Engineer: The surface this nanobody covers is an acidic helix and the neighboring strands of a single-stranded DNA-binding protein from Bacillota.

Target sequence: MENNHVELKGTLTRNIEVSKSQKGNSFTKFTLKCLRDDQGTRFDYVGCIAFSEIAEELEKVGTSNTKFKIIGNLQTSSYKKDDQKIYSMNVVVESFELSNE

Starting nanobody: EVQLVESGGGLVKPGGSLRLSCAASGRTFSNLFMAWFRQAPGKEREFVSAISLIGRTYYADSVKGRFTISRDNAKNSLYLQMNSLRAEDTAVYYCAAKRRFNSNTDPGKFDYWGQGTLVTVSS

How do they meet?

Analyst: All structures and binding effects here are computed, not measured. Numbering runs sequentially along each chain, without an antibody scheme. The binder's CDR2 loop faces target helix residues E53, E56, E57 and K60. CDR3 lies along target S95, F96 and E97, and CDR1 reaches target L98. The start is our first reference, and each variant edits the best binder so far.

Engineer: What does R99P+F101V do in CDR3?

Analyst: Binder R99 forms a salt bridge with target E97, while F101 touches target E53, I54, E57 and F96. The pair is predicted to improve binding and becomes the reference. P99 still touches E97, and V101 keeps E57, F96 and a backbone hydrogen bond to F96. The salt bridge goes, as does binder S103's hydrogen bond to target E53, so the contacts don't explain the gain.

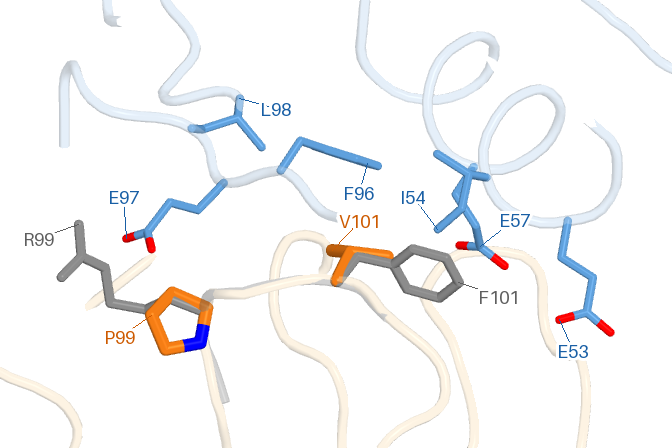
R99P+F101V near target E57, F96 and E97, with old side chains gray, new ones orange and target residues blue. These views use one predicted model apiece and draw its polar contacts as dashes; a bond that most other predictions lack is treated as absent in the text.

Engineer: And T28D+I54Y+R56N?

Analyst: Binder T28, in CDR1, has no consistent contact. In CDR2, I54 rests against target E56, E57 and K60, and R56 pairs with target E53. The calculation strongly disfavors this variant and finds no reliable pose. Tyrosine may crowd the helix, but no edit is isolated.

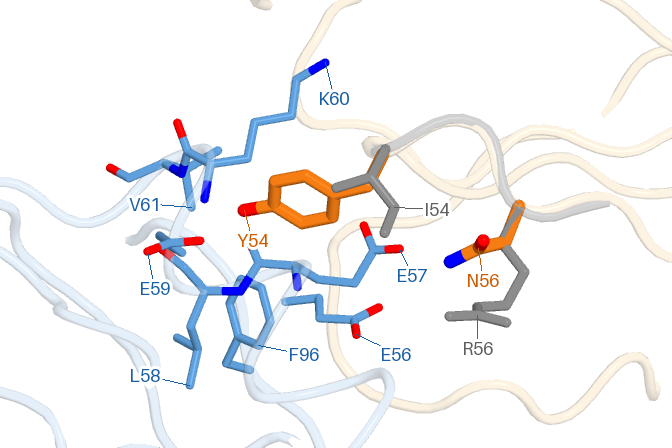
I54Y+R56N overlaid on the reference pose, near target E56, E57 and K60.

Engineer: What about L53V+R56T?

Analyst: Binder L53 makes backbone hydrogen bonds to target E57 and K60, and R56 has its salt bridge to target E53. Binding is predicted to weaken sharply, with no dependable placement. Both new side chains branch near the backbone, which might disturb the loop here.

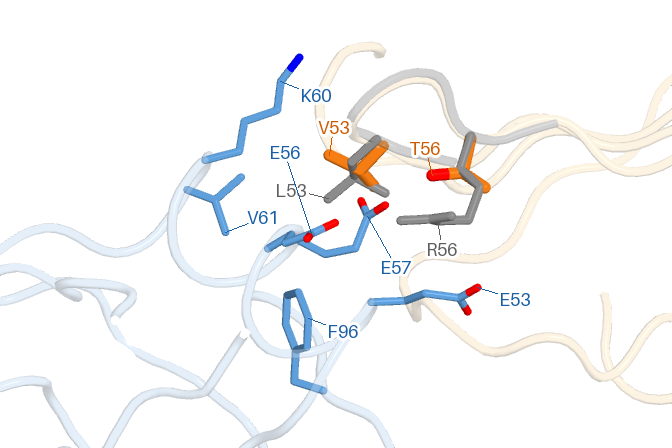
L53V+R56T overlaid on the reference pose, near target E53, E57 and K60.

Engineer: How does S52R fare?

Analyst: Binder S52, in CDR2, hydrogen-bonds to target E57. The variant underperforms badly in silico, leaving its pose uncertain. Arginine suits an acidic helix in charge, so perhaps its length is hard to accommodate among this reference's loop residues.

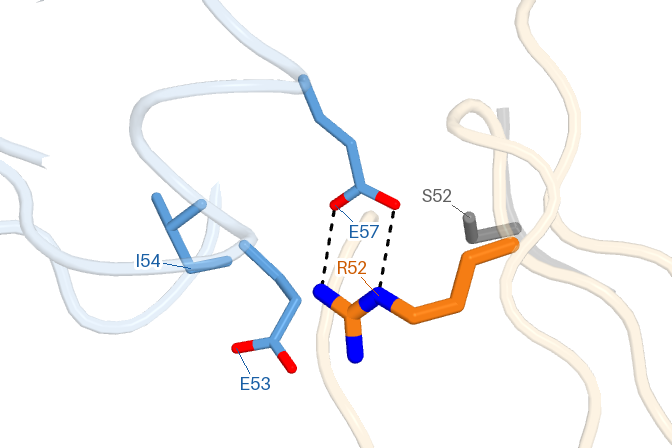
S52R beside target E53, I54 and E57.

Engineer: And R56L?

Analyst: Binder R56 both lies against target E53 and pairs with its charge. Predicted binding is about unchanged, and the reference stays. Leucine keeps the packing without the salt bridge, suggesting that nonpolar contact suffices here. Exposed salt bridges often contribute little because water competes for both partners.

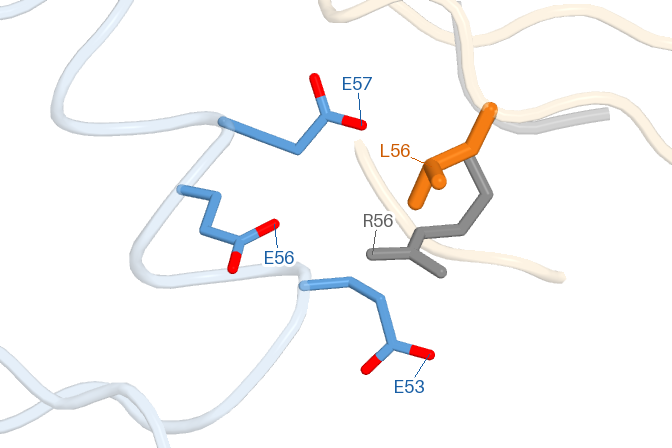
R56L beside target E53, E56 and E57.

Engineer: What happens with I54H+R56N?

Analyst: Binder I54 covers target E56, E57 and K60, with R56 on target E53. The pair is predicted to impair binding severely, and no clear pose emerges. More polar replacements may sacrifice packing against the carbon stems of those charged target side chains.

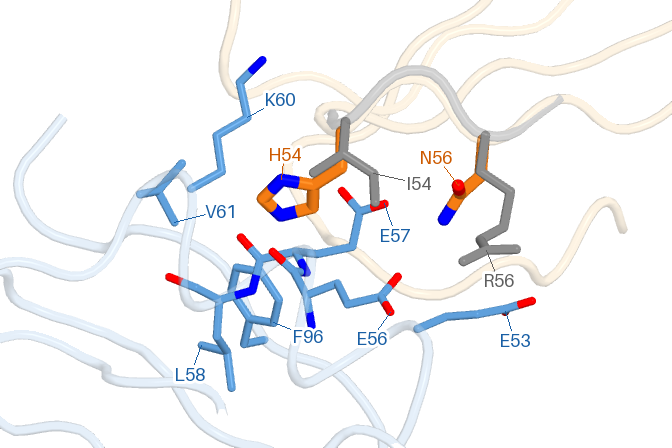
I54H+R56N overlaid on the reference pose, near target E53, E56, E57 and K60.

Engineer: What about the reversion P99R?

Analyst: Binder P99 simply touches target E97. The edit is predicted to strengthen binding and is carried forward. R99 regains its salt bridge, and binder R100 also pairs with E97, so charge complementarity probably helps. This reference differs from the start only by F101V, which points to valine as the source of the earlier gain.

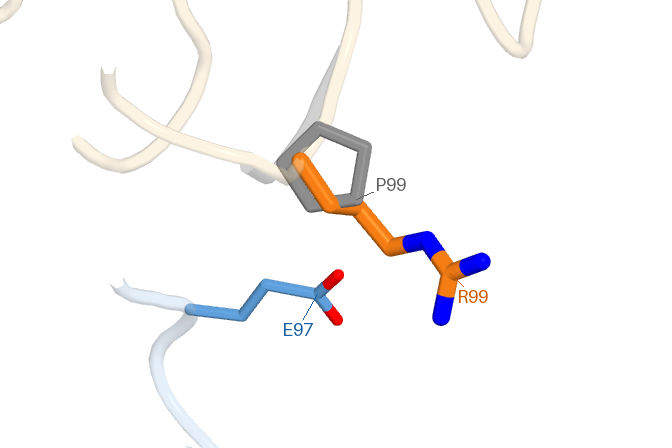
P99R beside target E97.

Engineer: And L53I+I54Y+R99K?

Analyst: Binder L53 and I54 make backbone hydrogen bonds to target E57, and R99 pairs with target E97. The variant is heavily disfavored by the calculation and cannot be placed reliably. Tyrosine at binder position 54 is again a suspect, though either conservative edit could also matter.

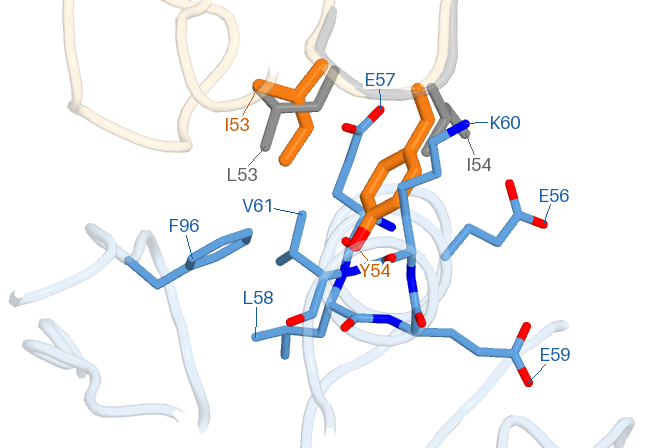
L53I+I54Y overlaid on the reference pose, near target E56, E57 and K60.

Engineer: How about N31A+I54V+V101S?

Analyst: Binder N31 touches target L98, I54 sits on the helix, and V101 meets target E57 and F96. Predicted binding weakens greatly, with no settled pose. All three side chains shrink, plausibly thinning the packing across all three loops.

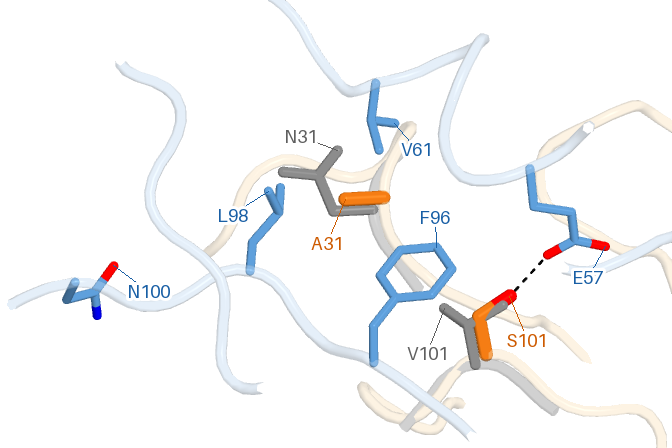
N31A+V101S near target E57, F96 and L98.

Engineer: What does L53F+R100Y do?

Analyst: Binder L53 has its backbone bond to target E57. R100 lies against target I71 and S95 and pairs with E97, although the target's positive K69 is close. This variant underperforms by a wide margin in silico and lacks a trustworthy pose. Any relief of repulsion may be outweighed by the lost charge pair or either ring's bulk.

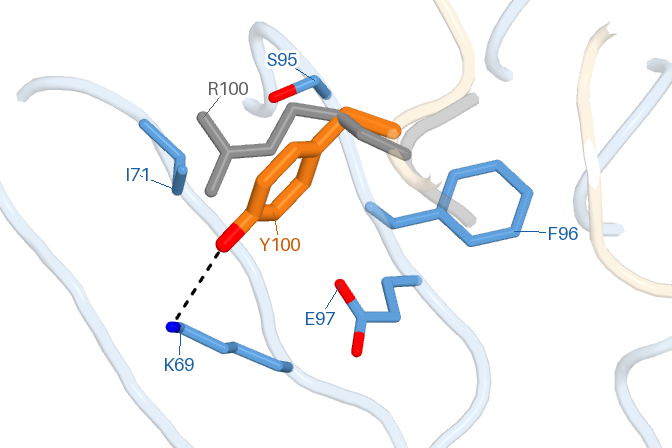
R100Y among target K69, I71, S95 and E97.

Engineer: And S52R+L53V+V101F?

Analyst: Binder S52 and L53 hydrogen-bond to target E57, while V101 touches target E57 and F96. The combination outperforms the reference in silico and replaces it. R52 lies against target E53 and forms a salt bridge with E57. V53 keeps the backbone bond and adds packing on target E57 and K60, and F101 reaches target V61. Binder I54 trades target K60 for E53, while R99 and R100 gain hydrogen bonds to target L98 and S95, respectively.

S52R was disfavored alone, as was L53V alongside R56T, and valine previously beat phenylalanine. The edits therefore seem to depend on one another, or on the restored R99.

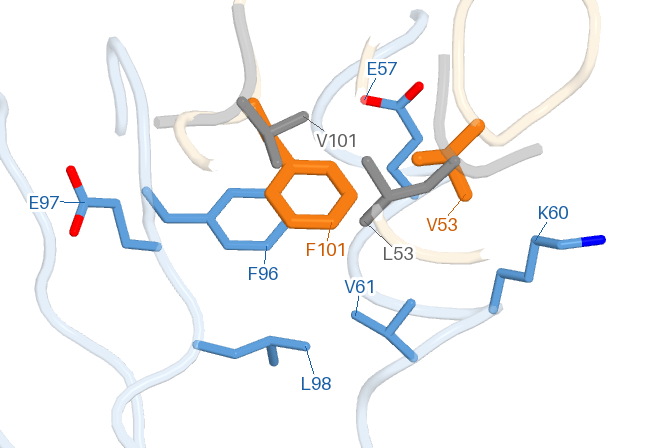
L53V+V101F near target E57, K60, V61 and F96.

Engineer: What about I54H+N102F?

Analyst: Binder I54 now contacts target E53, E56 and E57, and N102, in CDR3, touches target S95. The pair is predicted to impair binding greatly, leaving the pose unresolved. Either ring might fit its site poorly.

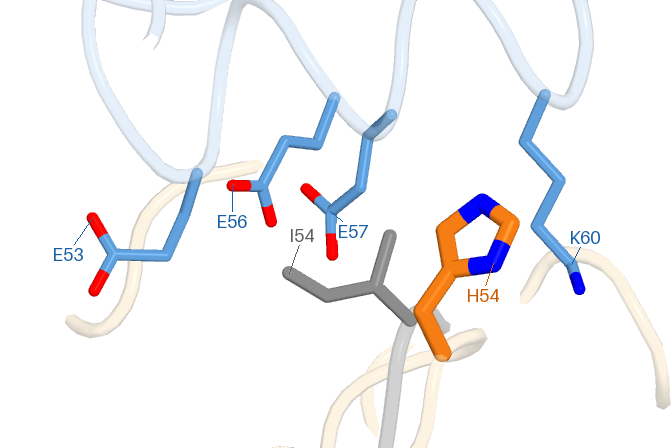
I54H overlaid on the reference pose, near target E53, E56 and E57.

Engineer: How does R99Y+F101H fare?

Analyst: Binder R99 engages target E97 and the backbone of L98, while F101 nestles against target E57, V61 and F96. The calculation strongly disfavors the change. Y99 touches E97 without a salt bridge, and H101 keeps F96 and hydrogen-bonds to E57 but loses V61. Binder N31 and R100 also lose target L98 and I71, respectively, and V53 loses its bond to E57, suggesting a broadly loosened interface.

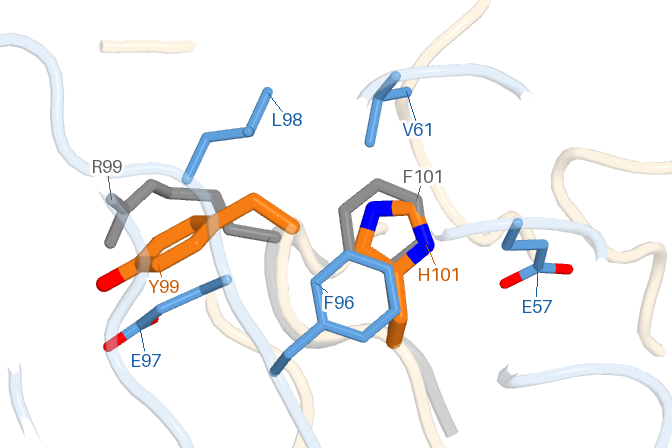
R99Y+F101H near target E57, V61, F96 and E97.

Engineer: And S30G+R52S+F101S?

Analyst: Binder S30, in CDR1, has no stable contact, R52 pairs with target E57, and F101 spans helix and strand. Binding is predicted to weaken markedly, with no convincing pose. Removing both a charge and a large nonpolar surface is a likely cause.

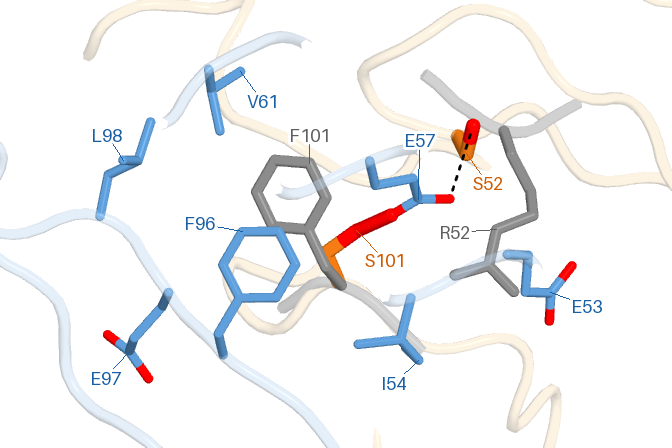
R52S+F101S near target E53, E57, V61 and F96.

Engineer: What happens with N31M+R100H+F101W?

Analyst: Binder N31 meets target L98, R100 covers target I71 and S95 through E97, and F101 touches target E57, V61 and F96. The variant underperforms severely in silico, and its placement is uncertain. Mostly neutral histidine may forfeit the E97 salt bridge, and tryptophan may be too large.

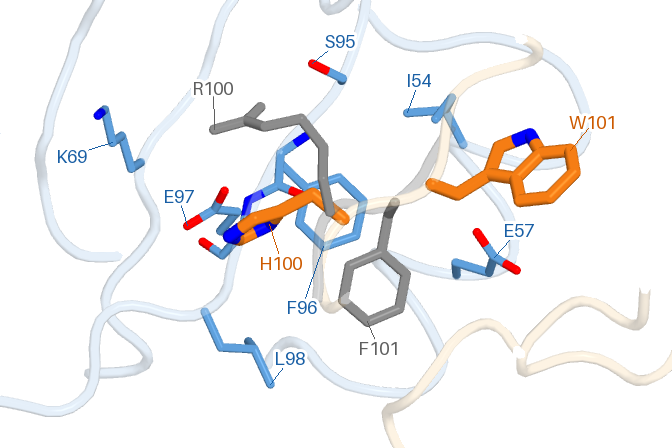
R100H+F101W overlaid on the reference pose, near target E57, S95, F96 and E97.

Engineer: How about I54V+F101R?

Analyst: Binder I54 rests on the helix glutamates, and F101 on target E57, V61 and F96. The pair is strongly disfavored by the calculation, with no reliable complex. Placing a charge against nonpolar V61 and F96 could be costly, as could trimming the isoleucine.

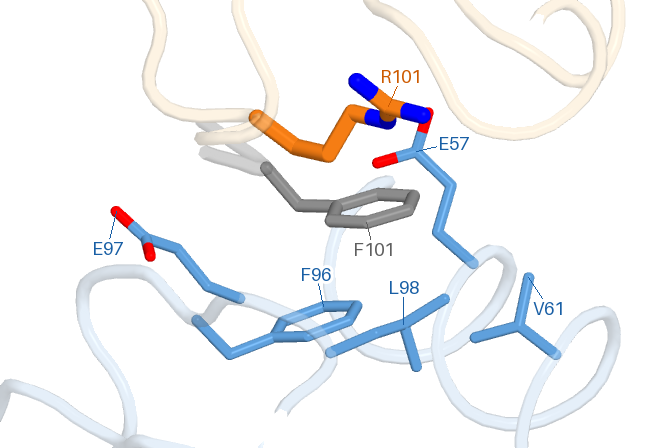
F101R overlaid on the reference pose, near target E57, V61 and F96.

Engineer: And V53K+F101S?

Analyst: Binder V53 touches target E57 and K60, near F101's contacts with target V61 and F96. These edits are predicted to impair binding sharply, and no pose is well defined. Lysine might repel K60, while serine probably leaves the nonpolar patch uncovered.

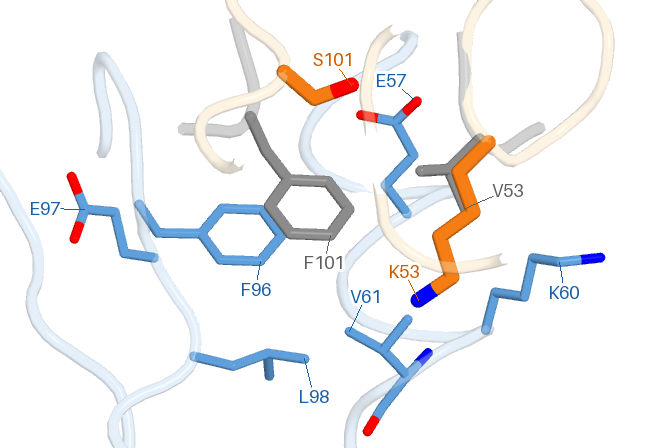
V53K+F101S overlaid on the reference pose, near target E57, K60, V61 and F96.

Engineer: What does R99Y do alone?

Analyst: Binder R99 holds target E97 and the L98 backbone. The single edit is predicted to weaken binding greatly, without a dependable pose. Losing the salt bridge probably contributes, but proline cost less in an earlier background, so tyrosine's shape or the changed surroundings may matter too.

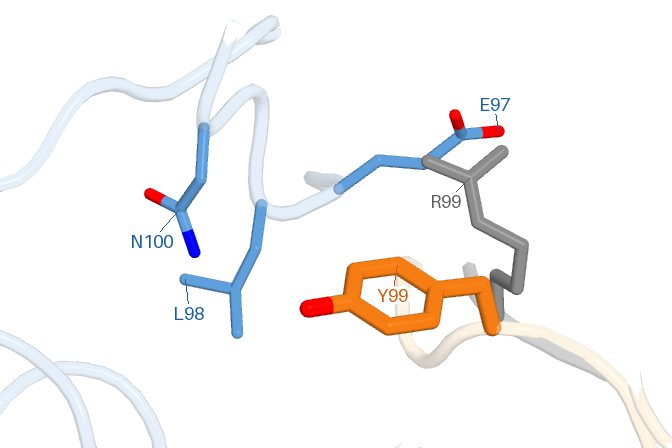
R99Y overlaid on the reference pose, near target E97 and L98.

Engineer: Which design is best overall?

Analyst: The one produced by S52R+L53V+V101F, which far outperforms the start in silico. With binder positions 99 and 101 both reverted, its net change is just S52R+L53V.

Final sequence: EVQLVESGGGLVKPGGSLRLSCAASGRTFSNLFMAWFRQAPGKEREFVSAIRVIGRTYYADSVKGRFTISRDNAKNSLYLQMNSLRAEDTAVYYCAAKRRFNSNTDPGKFDYWGQGTLVTVSS

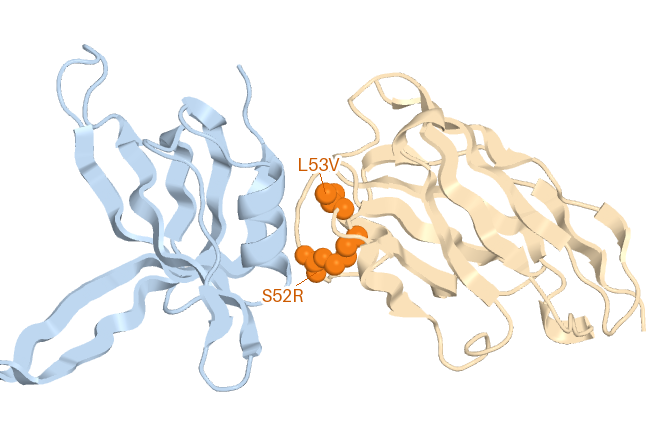
The final complex, with the target pale blue, the binder pale orange and side chains that differ from the start as orange spheres.

Engineer: What does this target want from a binder?

Analyst: The predictions favor arginines facing its glutamates, around a nonpolar center. Along the strand, that means binder R99 and R100 at target E97, plus a hydrophobic residue at binder position 101 whose backbone bonds to target F96. Valine is favored there in the starting background, while phenylalanine serves alongside R52 and V53.

On the helix, binder R52 and V53 engage target E57 and are best treated as a set with F101. Binder I54 is worth keeping, since every variant replacing it is disfavored, though always with other edits present. Binder position 56 accepts leucine as well as arginine in the one comparison available.

The predictions argue against tyrosine at binder position 99. Less certainly, because those edits come in combinations, they discourage rings at 54 or 100, short polar residues at 56, and polar, charged or oversized ones at 101.